How can a small helical protein hold on to a surface where oily side chains lie among charged and polar ones? The site here, on ribosomal protein S7 from Prototheca zopfii, mixes leucine, isoleucine and valine with lysine and asparagine, so covering its greasy patches risks cutting polar groups off from water. All structures and binding outcomes here are computed, with no laboratory measurement behind them.

Target sequence: MEHVNQNKINLLEIQQIKNKMNPAVLTLNKFINLIMIDGKKTKAIKLFNDALTLLQKRVQLEMQNEKNKNISKSKDVLHIVFQAISNVTPCLEVRKVRRAGTTYLVPAMVSDTRGRGQGIRWIIEAARERRKNKSLSFAQCLAEELYLAANKQGKAREKRKELHNVALANRAFARYRWW

Starting binder, a three-helix minibinder of 65 residues: SEEEAVREARRAADILYEALKARGDEMTEEAKELVELYEDQRAKGVQSAILYENYALNLAEMLEQ

Each round edits the parent sequence, meaning the best binder so far, and is compared with it.

What happens with proline in place of Ile50 and isoleucine in place of Glu64, both in the binder's third helix?

Prediction: Binding is expected to weaken greatly, and no reliable bound arrangement emerges. In the parent sequence, Ile50 rests against target Val25 and Leu78, while Glu64 meets target Ile14 and forms a salt bridge with Lys18. Proline can disrupt a helix and isoleucine cannot pair with a charge, so either may be responsible.

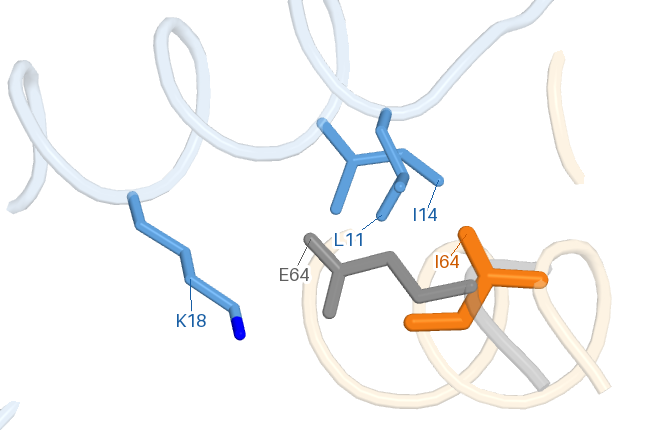
Isoleucine in place of binder Glu64, near target Leu11, Ile14 and Lys18, with the old side chain gray, the new one orange and the target's residues blue. Dashes in these pictures mark polar contacts in a single prediction; the text counts only contacts that most of the models share.

How does the binder fare with glutamine in place of Glu33, in the second helix, and valine in place of Ile50?

Prediction: Predicted binding is reduced. Glutamine still reaches target Thr42, but the shorter valine keeps only target Leu78 and lets go of Val25. Lost hydrophobic contact is a plausible cause, though the two edits cannot be separated.

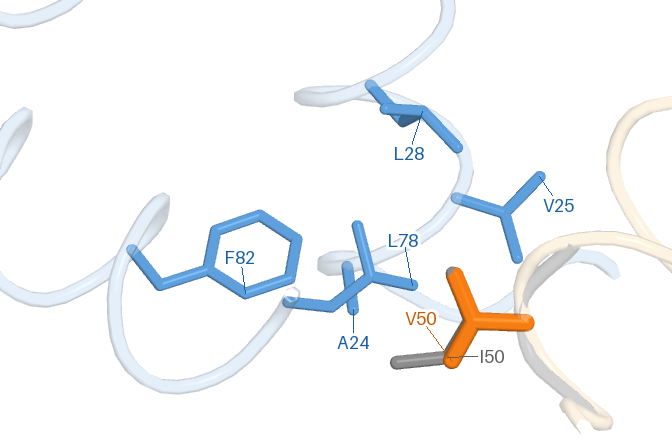
Valine in place of binder Ile50, with target Ala24, Val25, Leu28, Leu78 and Phe82.

What does phenylalanine in place of Glu53 do in the third helix?

Prediction: The edit is expected to hurt binding. The ring keeps glutamate's contact with target Val25 and adds Met21, while binder Leu51 loses target Leu52. Added hydrophobic contact does not seem to pay here, perhaps because the position borders water.

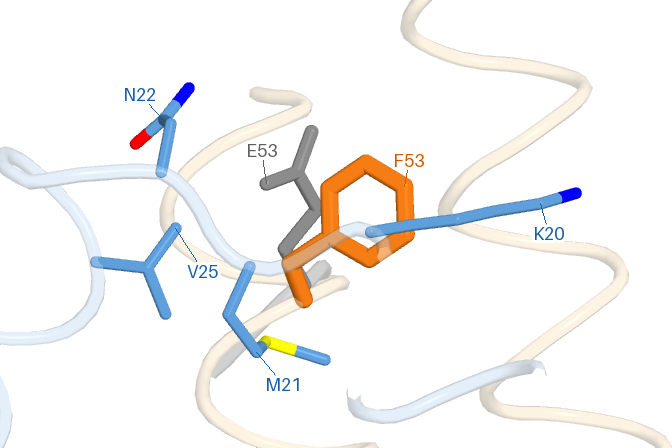
Phenylalanine in place of binder Glu53, with target Lys20, Met21, Asn22 and Val25.

And isoleucine in place of Glu53?

Prediction: This is also predicted to weaken binding. Isoleucine touches target Ile17 as well as Val25, and the first helix shifts, with binder Leu16 trading target Ile17 for Glu13. Both nonpolar replacements fall short, suggesting that this position prefers a polar side chain. The starting binder remains the parent sequence.

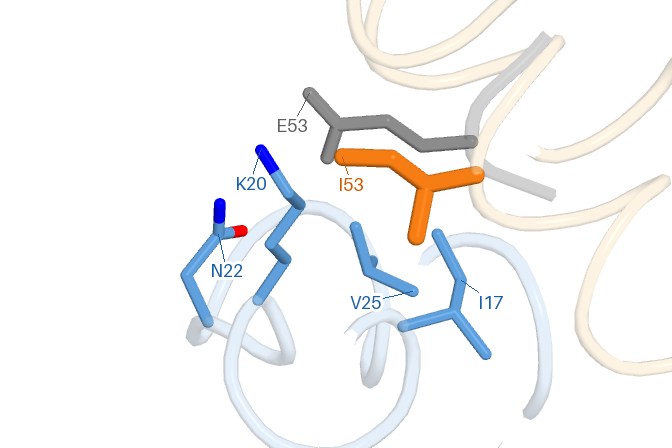
Isoleucine in place of binder Glu53, with target Ile17, Lys20, Asn22 and Val25.

What follows from glycine in place of Ala22, in the first helix?

Prediction: Predicted binding is essentially unchanged. Removing the methyl group ends the contact with target Asn7, a loop residue, which apparently contributes little. Like any neutral edit here, it is not carried forward.

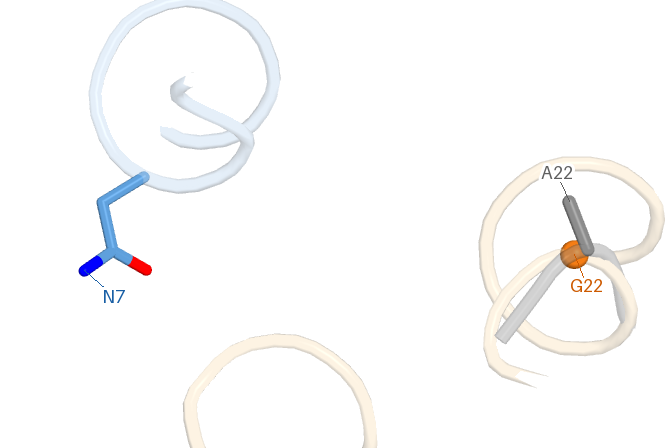
Glycine in place of binder Ala22, with target Asn7.

How about threonine in place of Leu16, on the same helix?

Prediction: Expected affinity stays about level. Leucine lies against target Ile9 and Ile17, whereas the smaller, more polar threonine has no lasting partner. A new hydrogen bond from binder Glu53 to target Asn22, and contact between binder Ala60 and target Ile14, may compensate.

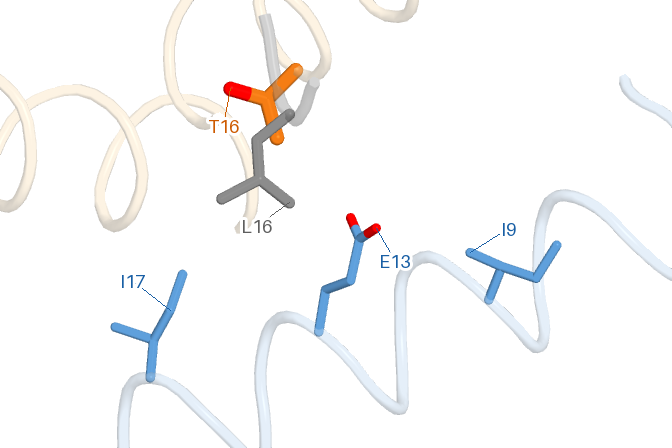
Threonine in place of binder Leu16, with target Ile9, Glu13 and Ile17.

What is the effect of phenylalanine in place of Glu33?

Prediction: It is predicted to diminish binding sharply, leaving no dependable model of the complex. Glutamate sits against target Thr42, in a lysine-rich stretch. A bulky nonpolar ring may suit those surroundings poorly, but there are no new contacts to confirm this.

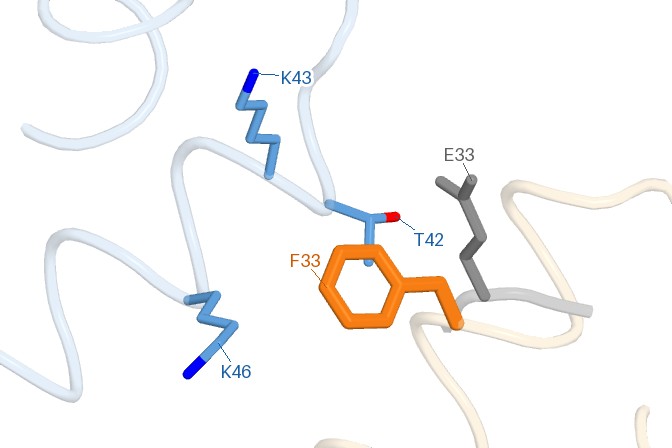
Phenylalanine in place of binder Glu33, with target Thr42, Lys43 and Lys46.

What comes of lysine in place of Ile50 together with tyrosine in place of Leu57?

Prediction: The pair is expected to reduce affinity. Tyrosine keeps leucine's partners, target Lys18, Met21 and Asn29. Lysine retains target Leu78 and exchanges Val25 for Ala24 and Phe82, while binder Asn54 loses target Leu28. A charge among nonpolar groups is probably costly, although tyrosine may share the blame.

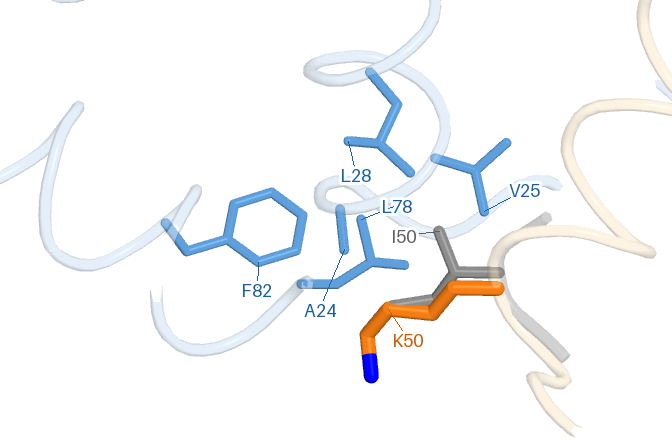
Lysine in place of binder Ile50, with target Ala24, Val25, Leu28, Leu78 and Phe82.

Does aspartate in place of Glu64 make a difference?

Prediction: Yes, predicted binding is reduced. The salt bridge to target Lys18 survives, but the side chain, one carbon shorter, no longer touches target Ile14. Glutamate's length seems to matter as well as its charge.

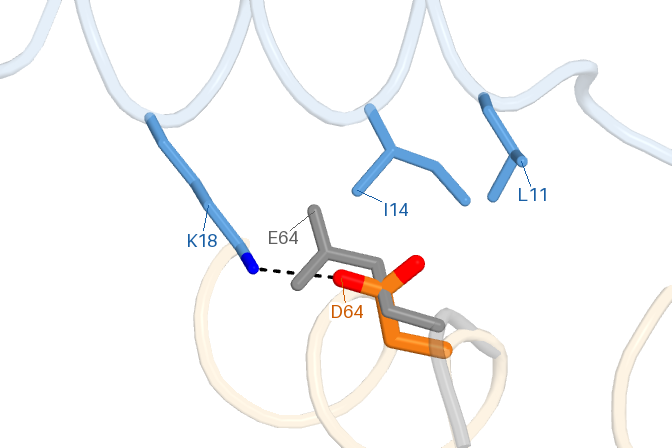
Aspartate in place of binder Glu64, with target Leu11, Ile14 and Lys18.

Where does methionine in place of Leu16 leave the design?

Prediction: Modelled binding is much as before. The flexible chain keeps target Ile17 and swaps Ile9 for Glu13. Since threonine is also neutral, this position appears tolerant. The parent sequence is still the starting binder.

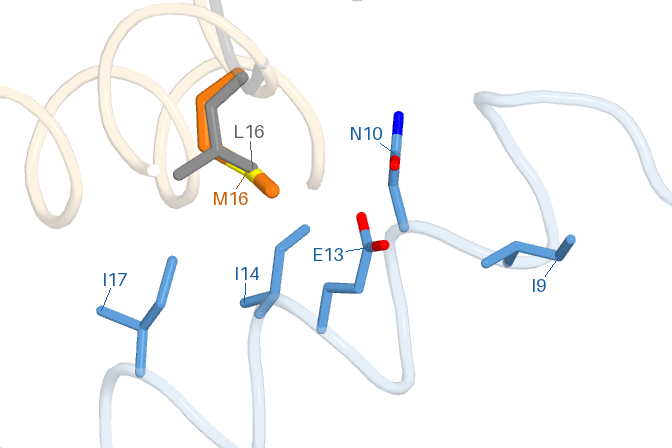
Methionine in place of binder Leu16, with target Ile9, Glu13 and Ile17.

What does phenylalanine in place of Leu37 bring to the second helix?

Prediction: Predicted binding is improved. The ring keeps leucine's contacts with target Ile45 and Lys46 and extends to Asn49. Its broad face probably covers this stretch of target helix better, even though binder Leu51, Asn54 and Tyr55 each give up a contact. Phe37 joins the parent sequence.

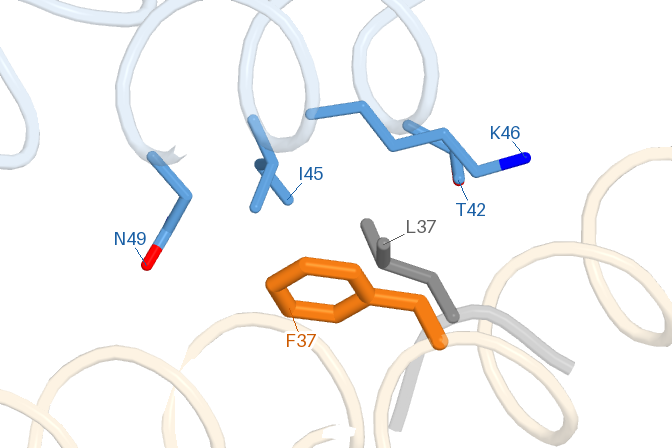
Phenylalanine in place of binder Leu37, with target Thr42, Ile45, Lys46 and Asn49.

What about lysine in place of Ile15, in the first helix, along with leucine in place of Ile50?

Prediction: Together they are predicted to strengthen binding. Where Ile15 only grazes target Ile9, lysine lies along it and forms a salt bridge with target Glu13. Ile50 meets target Leu28 and Leu78 in this parent sequence; leucine, branching farther from the backbone, also reaches target Asn22, Ala24, Val25 and Phe82. Either gain could matter, and both edits are carried forward.

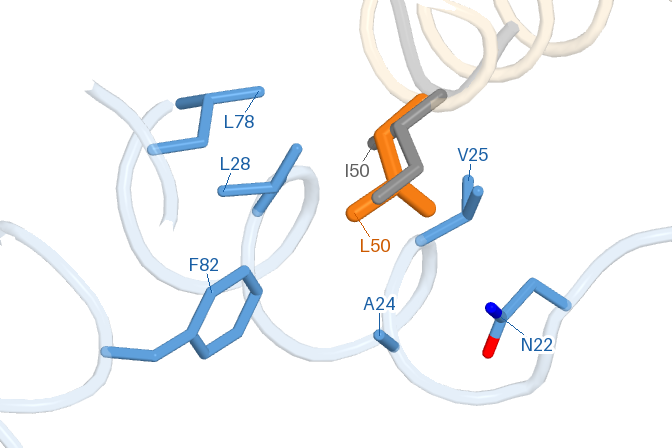
Leucine in place of binder Ile50, with target Asn22, Ala24, Val25, Leu28, Leu78 and Phe82.

How does aspartate in place of Ser48, in a binder loop, affect things?

Prediction: No real change in binding is predicted. Serine just brushes target Asp76 and Leu78, and aspartate brings a like charge near Asp76. Water may screen the repulsion at this edge of the interface.

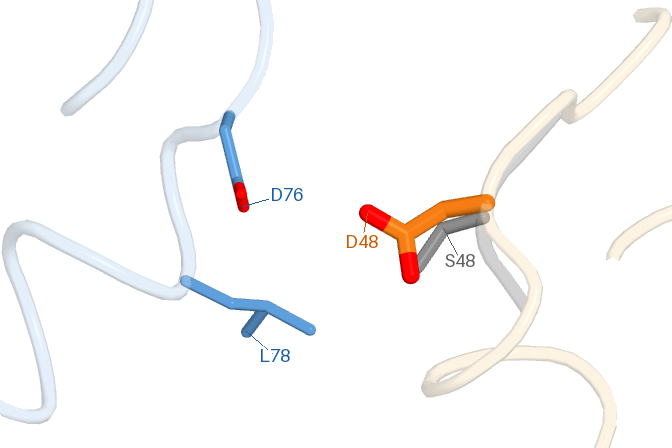
Aspartate in place of binder Ser48, with target Asp76 and Leu78.

What happens with alanine in place of Leu50?

Prediction: A large loss of affinity is expected. Leucine's broad fit gives way to faint contact with target Val25, Leu28 and Leu78, and binder Leu57 loses target Val25. Made alone, this edit suggests that the hydrophobic patch needs a substantial side chain to fill it.

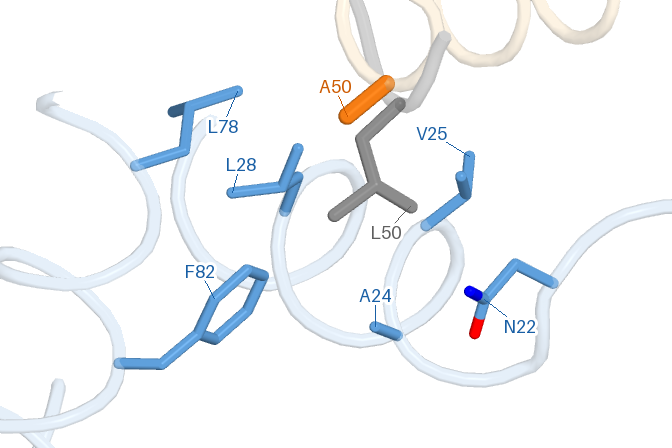
Alanine in place of binder Leu50, with target Asn22, Ala24, Val25, Leu28, Leu78 and Phe82.

How does methionine in place of Phe37 compare?

Prediction: It is predicted to weaken binding. Methionine holds target Ile45 and Lys46 and picks up Thr42, but misses Asn49, as leucine does. Binder Glu30 also loses its hydrogen bonds to target Thr42. The ring seems to suit this surface better than either aliphatic chain, and Phe37 stays.

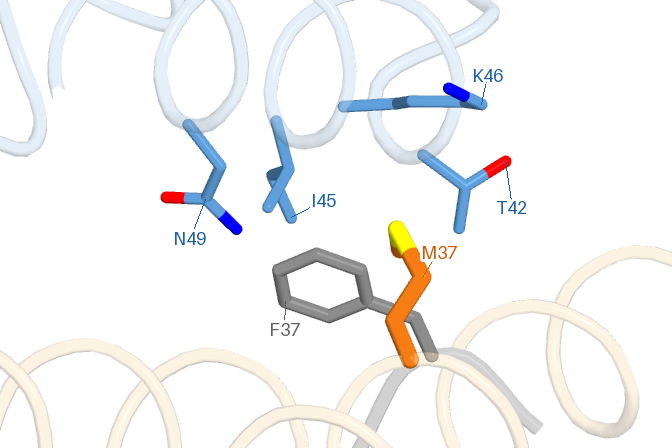
Methionine in place of binder Phe37, with target Thr42, Ile45, Lys46 and Asn49.

What results from leucine in place of Gln41, in the binder's second helix?

Prediction: Predicted binding is greatly reduced. Glutamine makes only glancing contact with target Asn49, and leucine finds no stable partner. That hardly explains so large a drop. The effect may be indirect, since binder Phe37 loses target Ile45 and binder Glu30 loses hydrogen bonds to the backbone of target Lys41 and Thr42.

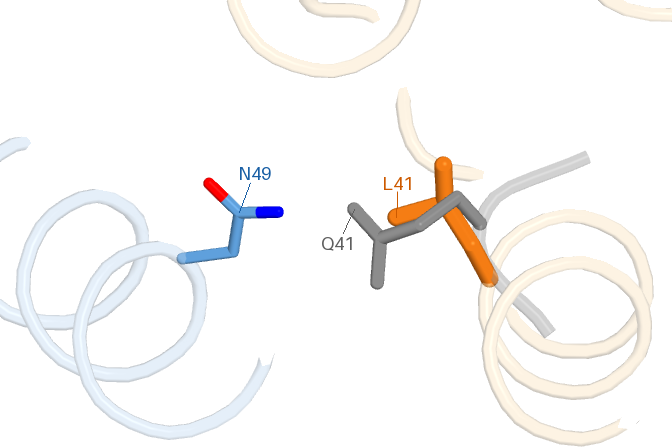
Leucine in place of binder Gln41, with target Asn49.

What results from leucine in place of Asn54, in the third helix?

Prediction: This is expected to enhance affinity. Asparagine only skims target Val25, Leu28, Asn29 and Ile32, whereas leucine settles against them all. A nonpolar side chain likely matches this mostly oily surface better. Binder Asn58 gains a hydrogen bond to target Asn29, while binder Glu53 loses one to the backbone of target Asn22. Leu54 enters the parent sequence.

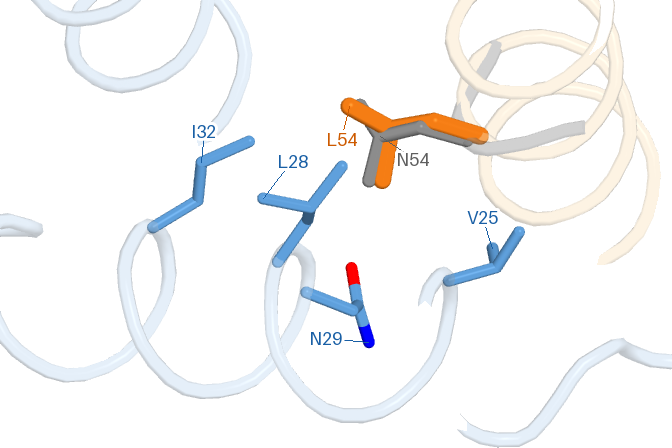
Leucine in place of binder Asn54, with target Val25, Leu28, Asn29 and Ile32.

How does the binder respond to lysine in place of Glu33 and lysine in place of Glu61, the latter in the third helix?

Prediction: Predicted binding is about the same. Lys33 keeps the contact with target Thr42, while Lys61 turns a salt bridge with target Lys41 into a meeting of like charges. These charges may matter little, or one edit may offset the other. Neither is kept.

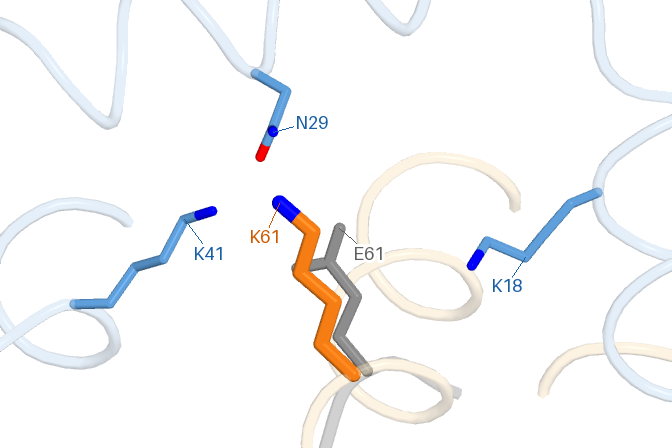
Lysine in place of binder Glu61, with target Lys18, Asn29 and Lys41.

The best design overall carries Lys15, Phe37, Leu50 and Leu54. It is predicted to bind far better than the starting binder, and its interface is modelled with confidence.

Final sequence: SEEEAVREARRAADKLYEALKARGDEMTEEAKELVEFYEDQRAKGVQSALLYELYALNLAEMLEQ

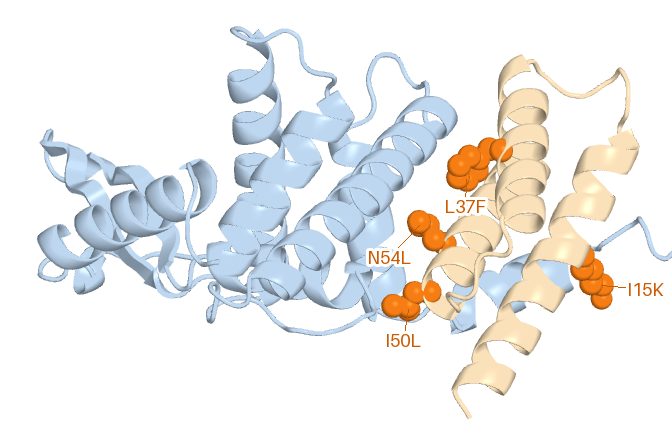
The whole final complex, with the target pale blue, the binder pale orange and the side chains that differ from the start as orange spheres.

So what does this target want from a binder? The predictions favor a hydrophobic center on the third helix, with Leu50 against target Leu78 and Leu54 against target Val25, Leu28, Asn29 and Ile32. On the second helix, they favor an aromatic ring at position 37, spanning target Ile45, Lys46 and Asn49.

Around that center, they favor long polar side chains: binder Gln41, which hydrogen-bonds to target Asn49 in the final model, Glu53 beside target Val25, and Glu64 reaching both target Ile14 and Lys18. Binder Lys15 pairs with target Glu13, though its own benefit is not isolated. Binder positions 16, 22 and 48 tolerate the edits tried.

The predictions argue against shrinking binder positions 50 or 64, putting a nonpolar ring at 33, or making 41 or 53 hydrophobic. Proline and lysine at 50 are also suspect, though each is tried only alongside another edit.